# Tuning a helical minibinder against a bacterial 2Fe-2S protein

The starting design is a 93-residue helical minibinder that rests its third, fourth and fifth helices against a bacterial protein containing a 2Fe-2S iron-sulfur cluster binding domain. All structures here are predictions, and every statement about binding is calculated from them, not measured.

Target sequence: MDVERCTVRVRVFGTEDSFAMPRDGRTVLEAARGAGIDLPSSCEAGSCSTCRARLTAGRVHLLGNLALDDDELAQGYVLACQAVPESAELALDFDA

Starting binder: SEERMIREFLEMVKRLEVSSEEAREIKRELIRVLEEIISSGGRPSEEQIERFQRLMRAAMKGKAKKDFMEIPVIRDRAFEVNRALLRLYRRQQ

Folding the sequences together gives this model.
Amino acid sequence: MDVERCTVRVRVFGTEDSFAMPRDGRTVLEAARGAGIDLPSSCEAGSCSTCRARLTAGRVHLLGNLALDDDELAQGYVLACQAVPESAELALDFDA
Amino acid sequence: SEERMIREFLEMVKRLEVSSEEAREIKRELIRVLEEIISSGGRPSEEQIERFQRLMRAAMKGKAKKDFMEIPVIRDRAFEVNRALLRLYRRQQ
């Protein structure tokens, strides 16, 4: 049975790439890894800001967040290692 | 500070031992563009940022990947420097 899917667009080092992922509870970072797309990562636990990106389209649920403050969240920043898509598309800007 | 991040990354790159001609060219050009930016007093141009970004994209591929982006501290610093360069540029606008 097919799960709902999300198209993720990412901007890194001045260029854009994209991949599709299932909306099955996995994170954006996990899905990018499976698609062979290198994204910034370090702790993968939400305790550092290495995977920080600005969410410019779509919605996510964060599994955890020990690195972003309220101002960063209000500006649309998310952690790709904790981000689970809640929309059919996402756009993430890692150059922000 | 952004300038300190750039200087520290430049020193890391200068000390890198690289294992292919592709990686040696990336290293040389990376040092050149970072030194240009430092010499300007931390005022990168749009063209210099584009040069940096092209070098980082090249460092993510092929034989150069093992000398650059497969080294976690280099990879993490490259992302940080990219954001620092863009912040410095935006302040000039």
């Amino acid at each position: 049975m097919d799960v709902e899917r999300c198209t993720v667009r990412v901007r890194v080092f001045g260029t854009e790439d994209s991949f599709a992922m299932p909306r099955d509870g996995r994170t954006v970072l996990e899905a990018a890894r499976g698609a062979g797309i290198d994204l910034p990562s370090s702790c993968e636990a939400g305790s550092c800001s290495t995977c920080r990106a600005r969410l410019t389209a779509g919605r996510v649920h964060l599994l955890g967040n020990l690195a972003l403050d309220d101002d960063e969240l209000a500006q649309g920043y998310v952690l790709a290692c904790q981000a689970v898509p809640e929309s059919a598309e996402l756009a993430l800007d890692f150059d922000a | 500070s952004e300038e300190r991040m750039i200087r520290e990354f430049l020193e890391m790159v200068k000390r890198l031992e690289v294992s292919s001609e592709e990686a040696r060219e990336i290293k040389r050009e990376l040092i050149r563009v970072l030194e240009e930016i430092i010499s300007s007093g931390g005022r990168p141009s749009e063209e210099q940022i584009e040069r940096f970004q092209r070098l980082m994209r090249a460092a993510m591929k092929g034989k150069a990947k093992k000398d650059f982006m497969e080294i976690p501290v280099i990879r993490d610093r490259a992302f940080e420097v990219n954001r620092a360069l863009l912040r410095l540029y935006r302040r000039q606008q």

The binder's Gln53, Met56, Met60, Met69, Phe79 and Asn82 surround Phe13, on a target loop, and its Arg57 hydrogen-bonds to that residue's backbone. Binder Lys65 forms a salt bridge with target Asp38, while helix 5 reaches target Pro40, Ser41 and the tail from Phe94 to Ala96.

Each step mutates the reference, the best design so far, which is initially the starting design.

## Step 1: Q53F and M69Q

With Q53F in helix 3 and M69Q in helix 4, computed binding goes down sharply. Both original side chains lie against target Phe13. The mutant cannot be placed reliably on the target, so its contacts are unknown and neither mutation can be singled out.

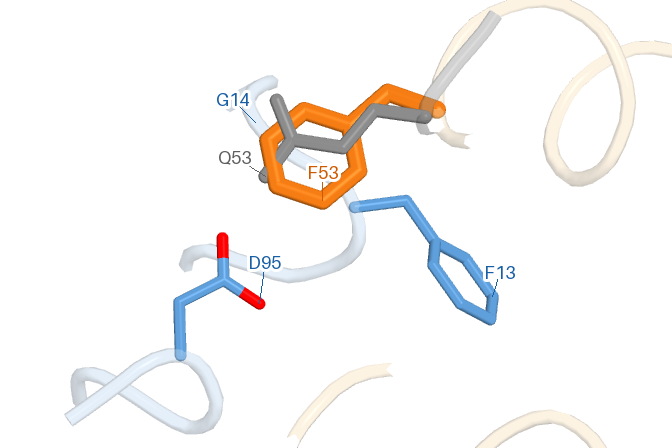
Q53F beside target Phe13, Gly14 and Asp95, with the old side chain gray, the new one orange and target residues blue. Only one of the repeated predictions is pictured each time, with dashes for its possible hydrogen bonds; a bond that most other predictions lack is treated as absent in the text.

## Step 2: F79P

F79P, in helix 5, leaves predicted binding essentially unchanged. Phe79 touches target Val12, Phe13 and Pro40, and proline keeps the last two. Binder Arg75 and Arg83 gain contacts with target Ser42 and Asp95, respectively. Proline usually strains a helix, but its nonpolar ring may suit this patch. The reference keeps Phe79.

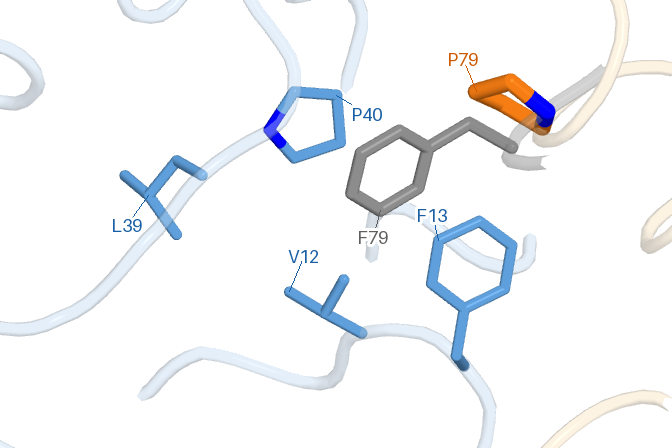
F79P with target Val12, Phe13, Leu39 and Pro40.

## Step 3: D76T and N82V

The helix 5 pair D76T and N82V is disfavored by the calculation. Asp76 only grazes the target, whereas threonine hydrogen-bonds to its Thr50. Val82 still meets target Phe13 but cannot make asparagine's hydrogen bond to Asp95. That loss may outweigh the gain, though the mutations are not tested separately.

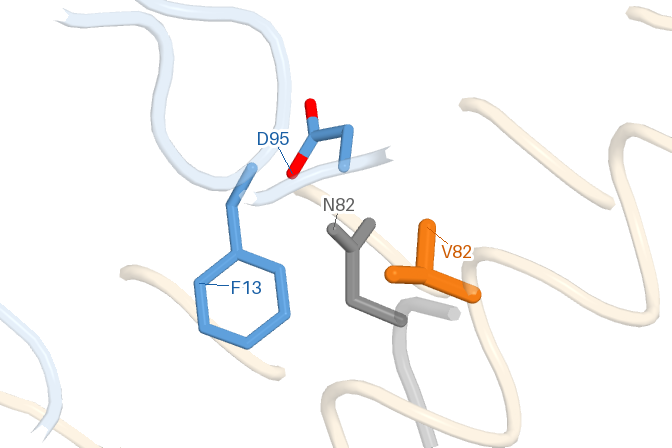
N82V with target Phe13 and Asp95.

## Step 4: R75Y and R90Y

Predicted binding is reduced by R75Y and R90Y, both in helix 5. Tyr75 trades arginine's hydrogen bond to the target's Ser41 backbone for one to the Leu39 backbone, and leans on Pro40, Ser41 and Thr50. Tyr90 loses arginine's faint touch on target Asp95 and Ala96, and binder Met69 leaves Phe13. The added contacts at position 75 do not make the pair better.

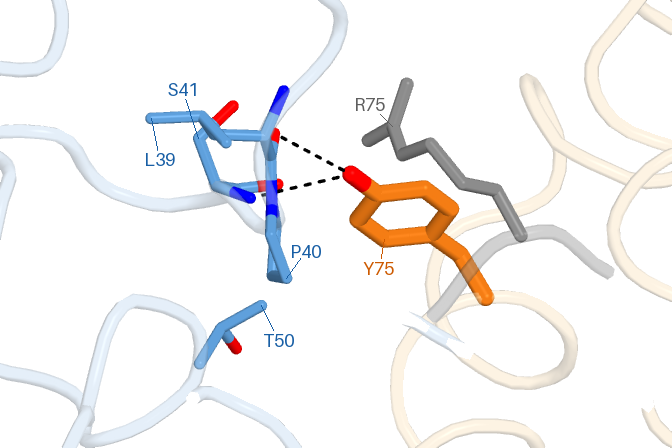
R75Y with target Leu39, Pro40, Ser41 and Thr50.

## Step 5: A78L

A78L, in helix 5, makes computed binding go down. Like alanine, leucine only brushes target Phe13, while binder Met69 loses its contact with that ring. The added bulk may disturb its neighbors without gaining any grip.

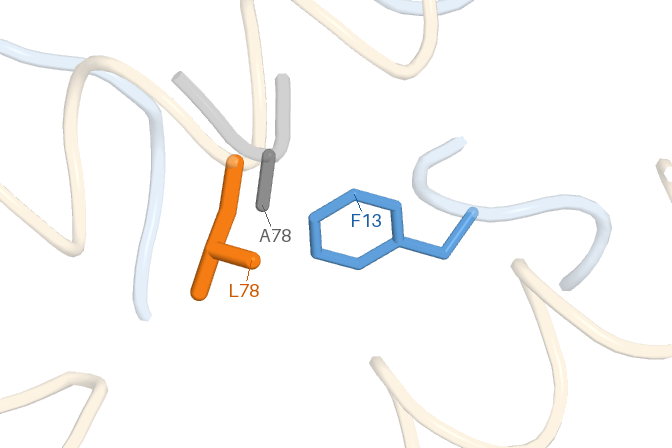
A78L beside target Phe13.

## Step 6: F79L and L86E

The calculation disfavors F79L with L86E, both in helix 5. Leu79 keeps target Phe13 and Pro40 but loses Val12. Glu86 forms a salt bridge with target Arg11, yet puts negative charge near Asp95, where leucine made a simple packing contact. Repulsion is a plausible cost, although either mutation could be responsible.

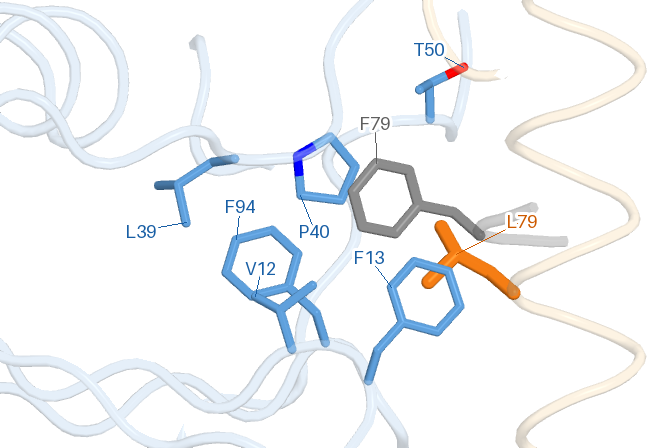
F79L with target Val12, Phe13, Leu39, Pro40, Thr50 and Phe94.

## Step 7: L86F

With L86F alone in helix 5, predicted binding is reduced. The ring rests against target Asp95, as leucine does. Elsewhere, binder Arg57 loses target Thr15 and the salt bridge from binder Lys65 to Asp38 breaks, suggesting that the larger side chain unsettles the fit.

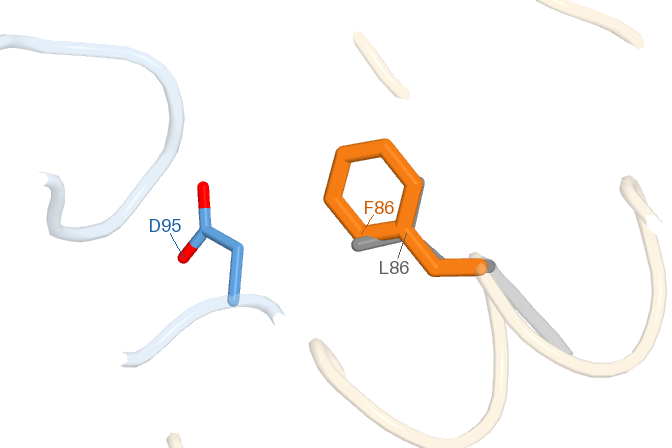
L86F beside target Asp95.

## Step 8: F79M and R83V

Computed binding goes down when helix 5 takes F79M and R83V. Met79 retains target Phe13 and Pro40 and exchanges Val12 for Phe94. Val83 removes a positive charge near target Arg52, but it also gives up arginine's hydrogen bond to the Phe94 backbone and scarcely reaches Ala96. That bond may be worth the repulsion, though the pair cannot establish it.

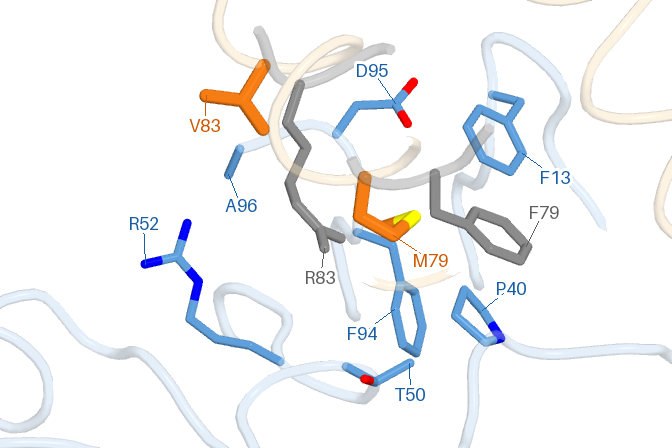
F79M and R83V with target Phe13, Pro40, Thr50, Arg52, Phe94, Asp95 and Ala96.

## Step 9: F79K

F79K is disfavored by the calculation. Lysine stays against target Pro40 and hydrogen-bonds to the backbone of Thr50 and Arg52, but abandons Val12 and Phe13. The salt bridge to target Asp38 also disappears. The new bonds probably fail to repay the cost of putting a charge in a nonpolar patch.

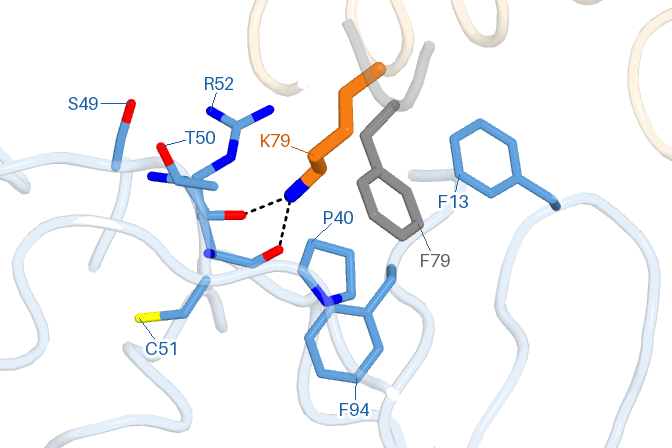
F79K with target Phe13, Pro40, Ser49, Thr50, Cys51, Arg52 and Phe94.

## Step 10: R90Y

On its own, R90Y reduces predicted binding. Near the end of helix 5, arginine just reaches target Asp95 and Ala96, while tyrosine makes no lasting contact. Such slight contacts explain little, though the positive charge may complement the target's acidic tail. This mutation could also account for the decline in step 4.

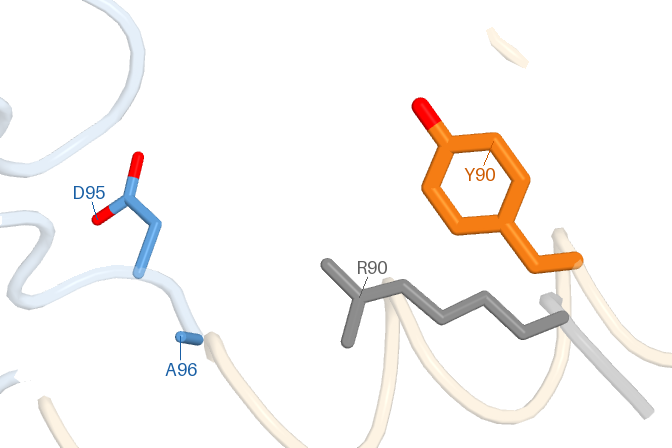
R90Y with target Asp95 and Ala96.

## Step 11: F79R

F79R sends computed binding down. Arginine keeps target Pro40 and hydrogen-bonds to the backbone of Thr50, Arg52 and Phe94, but loses Val12 and Phe13. Binder Leu86 also leaves target Asp95. As with lysine, polar bonds seem a poor substitute for nonpolar contact here.

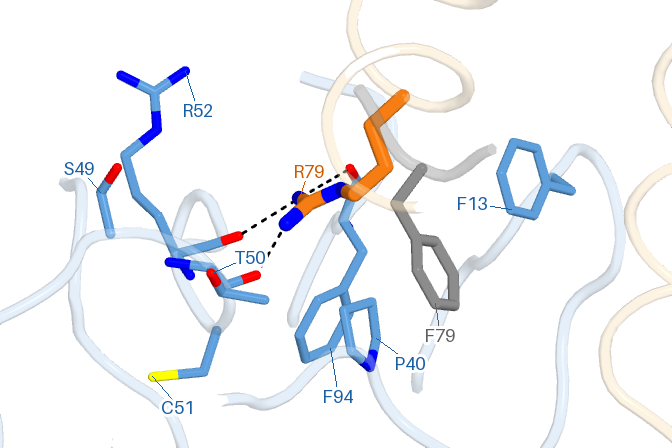
F79R with target Phe13, Pro40, Ser49, Thr50, Cys51, Arg52 and Phe94.

## Step 12: R7K and I38M

Predicted binding is about the same with R7K in helix 1 and I38M in helix 2. Both are conservative swaps, and neither position engages the target before or after. They are not carried forward.

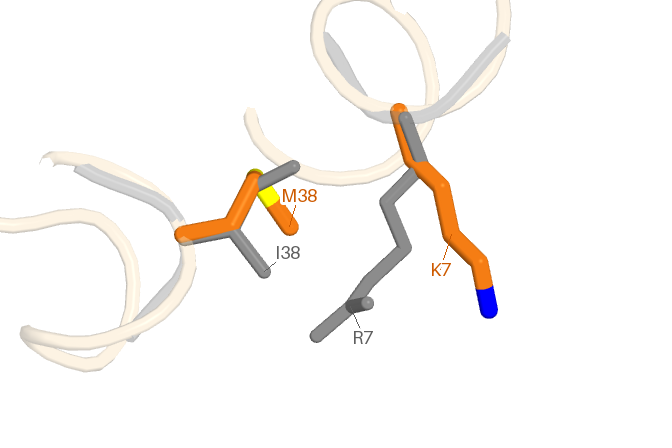
R7K and I38M, with no target residue close enough to draw.

## Step 13: M60Y

The calculation is largely indifferent to M60Y, in helix 3. Methionine touches target Phe13 and Asp38; tyrosine gives up Phe13, stays against Asp38 and hydrogen-bonds to its backbone. Gain and loss appear to balance, and the reference retains Met60.

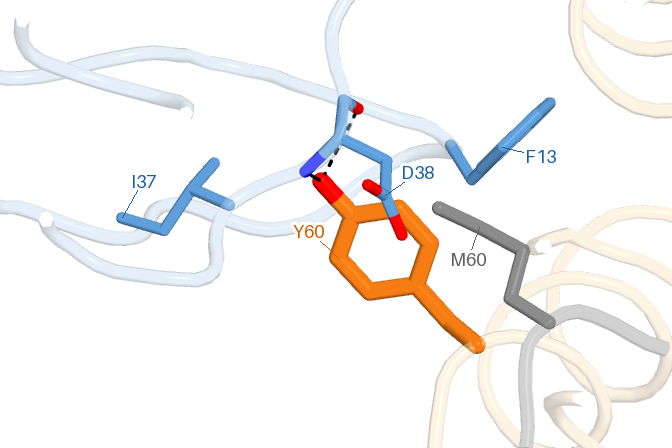
M60Y with target Phe13, Ile37 and Asp38.

## Step 14: K65P and A78E

Together, K65P in helix 4 and A78E in helix 5 reduce predicted binding. Proline removes the salt bridge to target Asp38. Glu78 presses more closely on target Phe13 than alanine does, but binder Met69 loses that ring, as it does with Leu78. Either the missing charge pair or crowding could explain the result.

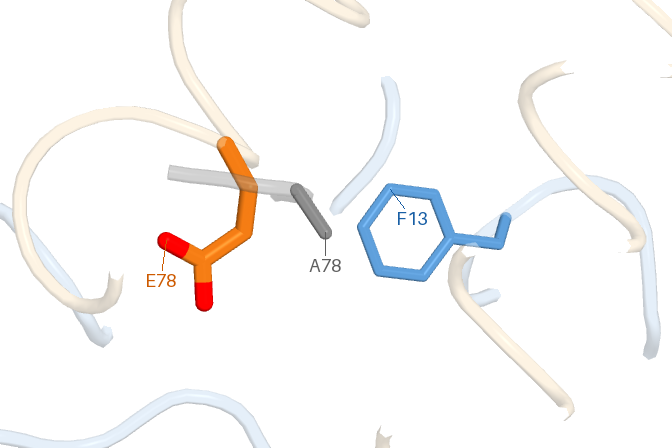
A78E beside target Phe13.

## Step 15: N82H

With N82H in helix 5, predicted binding is improved. Histidine preserves asparagine's contact with target Phe13 and its hydrogen bond to Asp95, and also lies against Asp95. Binder Met60 gains target Val12, and binder Asp76 now touches Thr50 and hydrogen-bonds to the Ser41 backbone. A polar ring seems well suited to sitting between an aromatic and an acidic residue. This design becomes the reference.

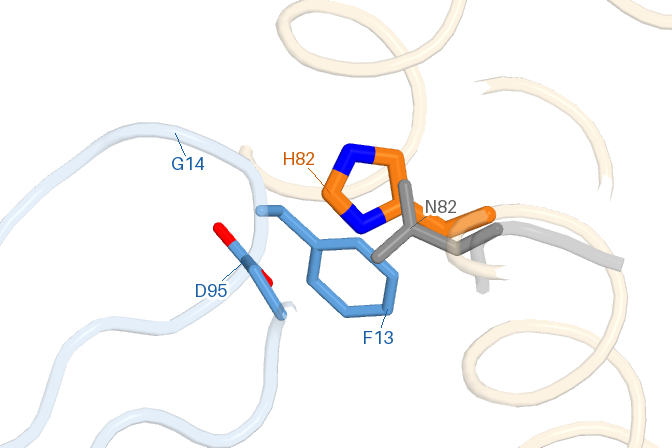
N82H with target Phe13, Gly14 and Asp95.

## Step 16: K65R and R77S

Adding K65R in helix 4 and R77S in helix 5 makes computed binding go up. Arg65 maintains the salt bridge to target Asp38, position 77 stays clear of the target, and binder Phe52 joins the group around Phe13. Arginine's broad charged tip may pair better with aspartate, but the credit cannot be divided. Both mutations join His82 in the reference.

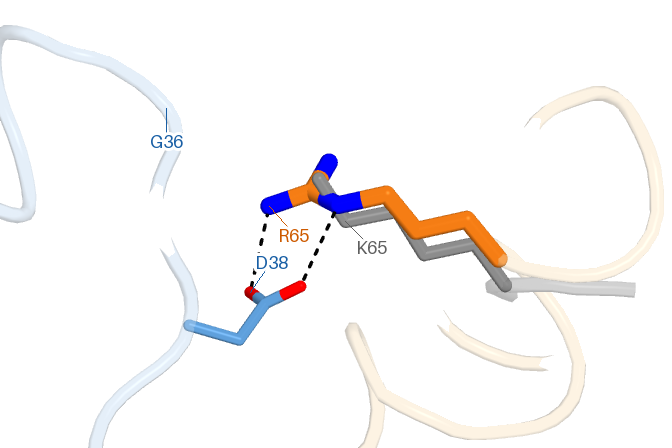
K65R with target Gly36 and Asp38.

## Step 17: R83F and L86I

R83F and L86I, in helix 5, are strongly disfavored by the calculation. In the reference, Arg83 hydrogen-bonds to the backbone of target Thr50 and Phe94 and rests on Ala96. Phenylalanine keeps none of this, while Ile86 still meets Asp95 as leucine does. Binder Phe52 and Ala78 also lose target Phe13, and Arg75 loses its bond to the Ser41 backbone. Removing Arg83 is the likelier cause, though it is not isolated.

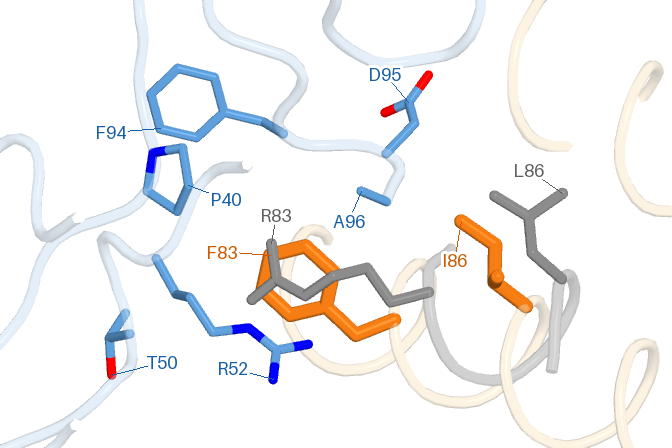
R83F and L86I with target Pro40, Thr50, Arg52, Phe94, Asp95 and Ala96.

## Step 18: L86F

When L86F is made in the updated reference, computed binding goes down. Leucine sits against target Asp95, but the ring hardly reaches it. Together with step 7, this suggests that phenylalanine is a poor shape for the position.

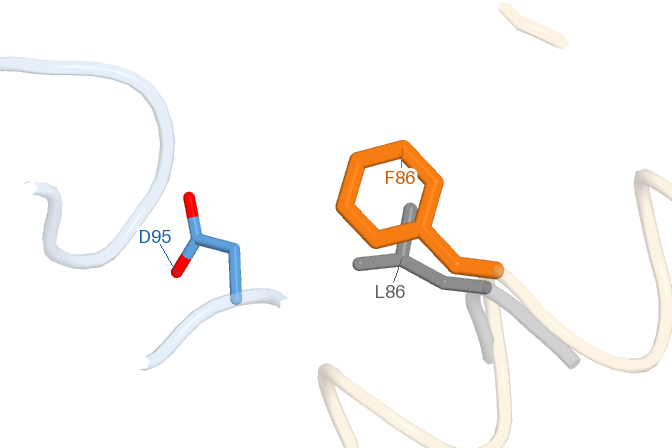
L86F beside target Asp95.

## The final design

The best design is the reference from step 16, carrying K65R, R77S and N82H. Its interface is modeled with confidence, and its predicted binding is far better than the starting design's.

Final binder: SEERMIREFLEMVKRLEVSSEEAREIKRELIRVLEEIISSGGRPSEEQIERFQRLMRAAMKGKARKDFMEIPVIRDSAFEVHRALLRLYRRQQ

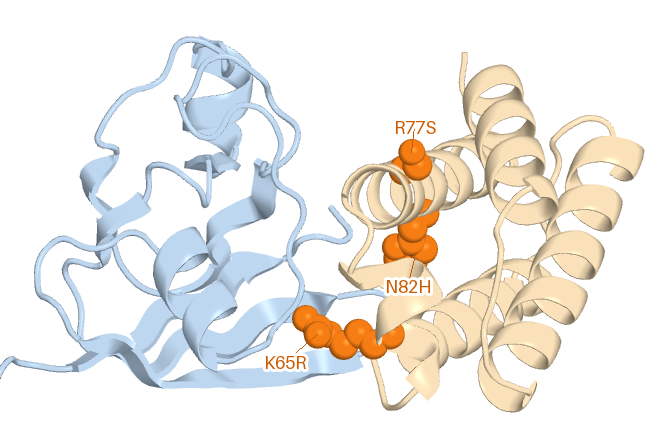
The final complex, with the target pale blue, the binder pale orange and side chains that differ from the start as orange spheres.

## What this target wants

The predictions favor a snug, largely nonpolar enclosure for target Phe13, formed by binder Phe52, Gln53, Met56, Met60, Met69, Ala78, Phe79 and His82. Position 78 does best small. Position 79 suits a nonpolar side chain reaching target Phe13 and Pro40, with proline scoring about as well as phenylalanine.

Around this core, the calculation favors a polar ring at binder position 82 that bonds to target Asp95, leucine at 86 beside it, and a positive charge at 65 facing target Asp38. Binder Arg57, Arg75, Asp76 and Arg83 supply hydrogen bonds to the target's backbone, and Arg83 appears especially worth keeping.

The predictions argue against positive charge at 79, bulk at 78, phenylalanine at 86, tyrosine at 90, and changing Gln53 and Met69 together to phenylalanine and glutamine. New hydrogen bonds or salt bridges do not by themselves raise computed binding, and the favored mutations preserve the interactions their positions already make.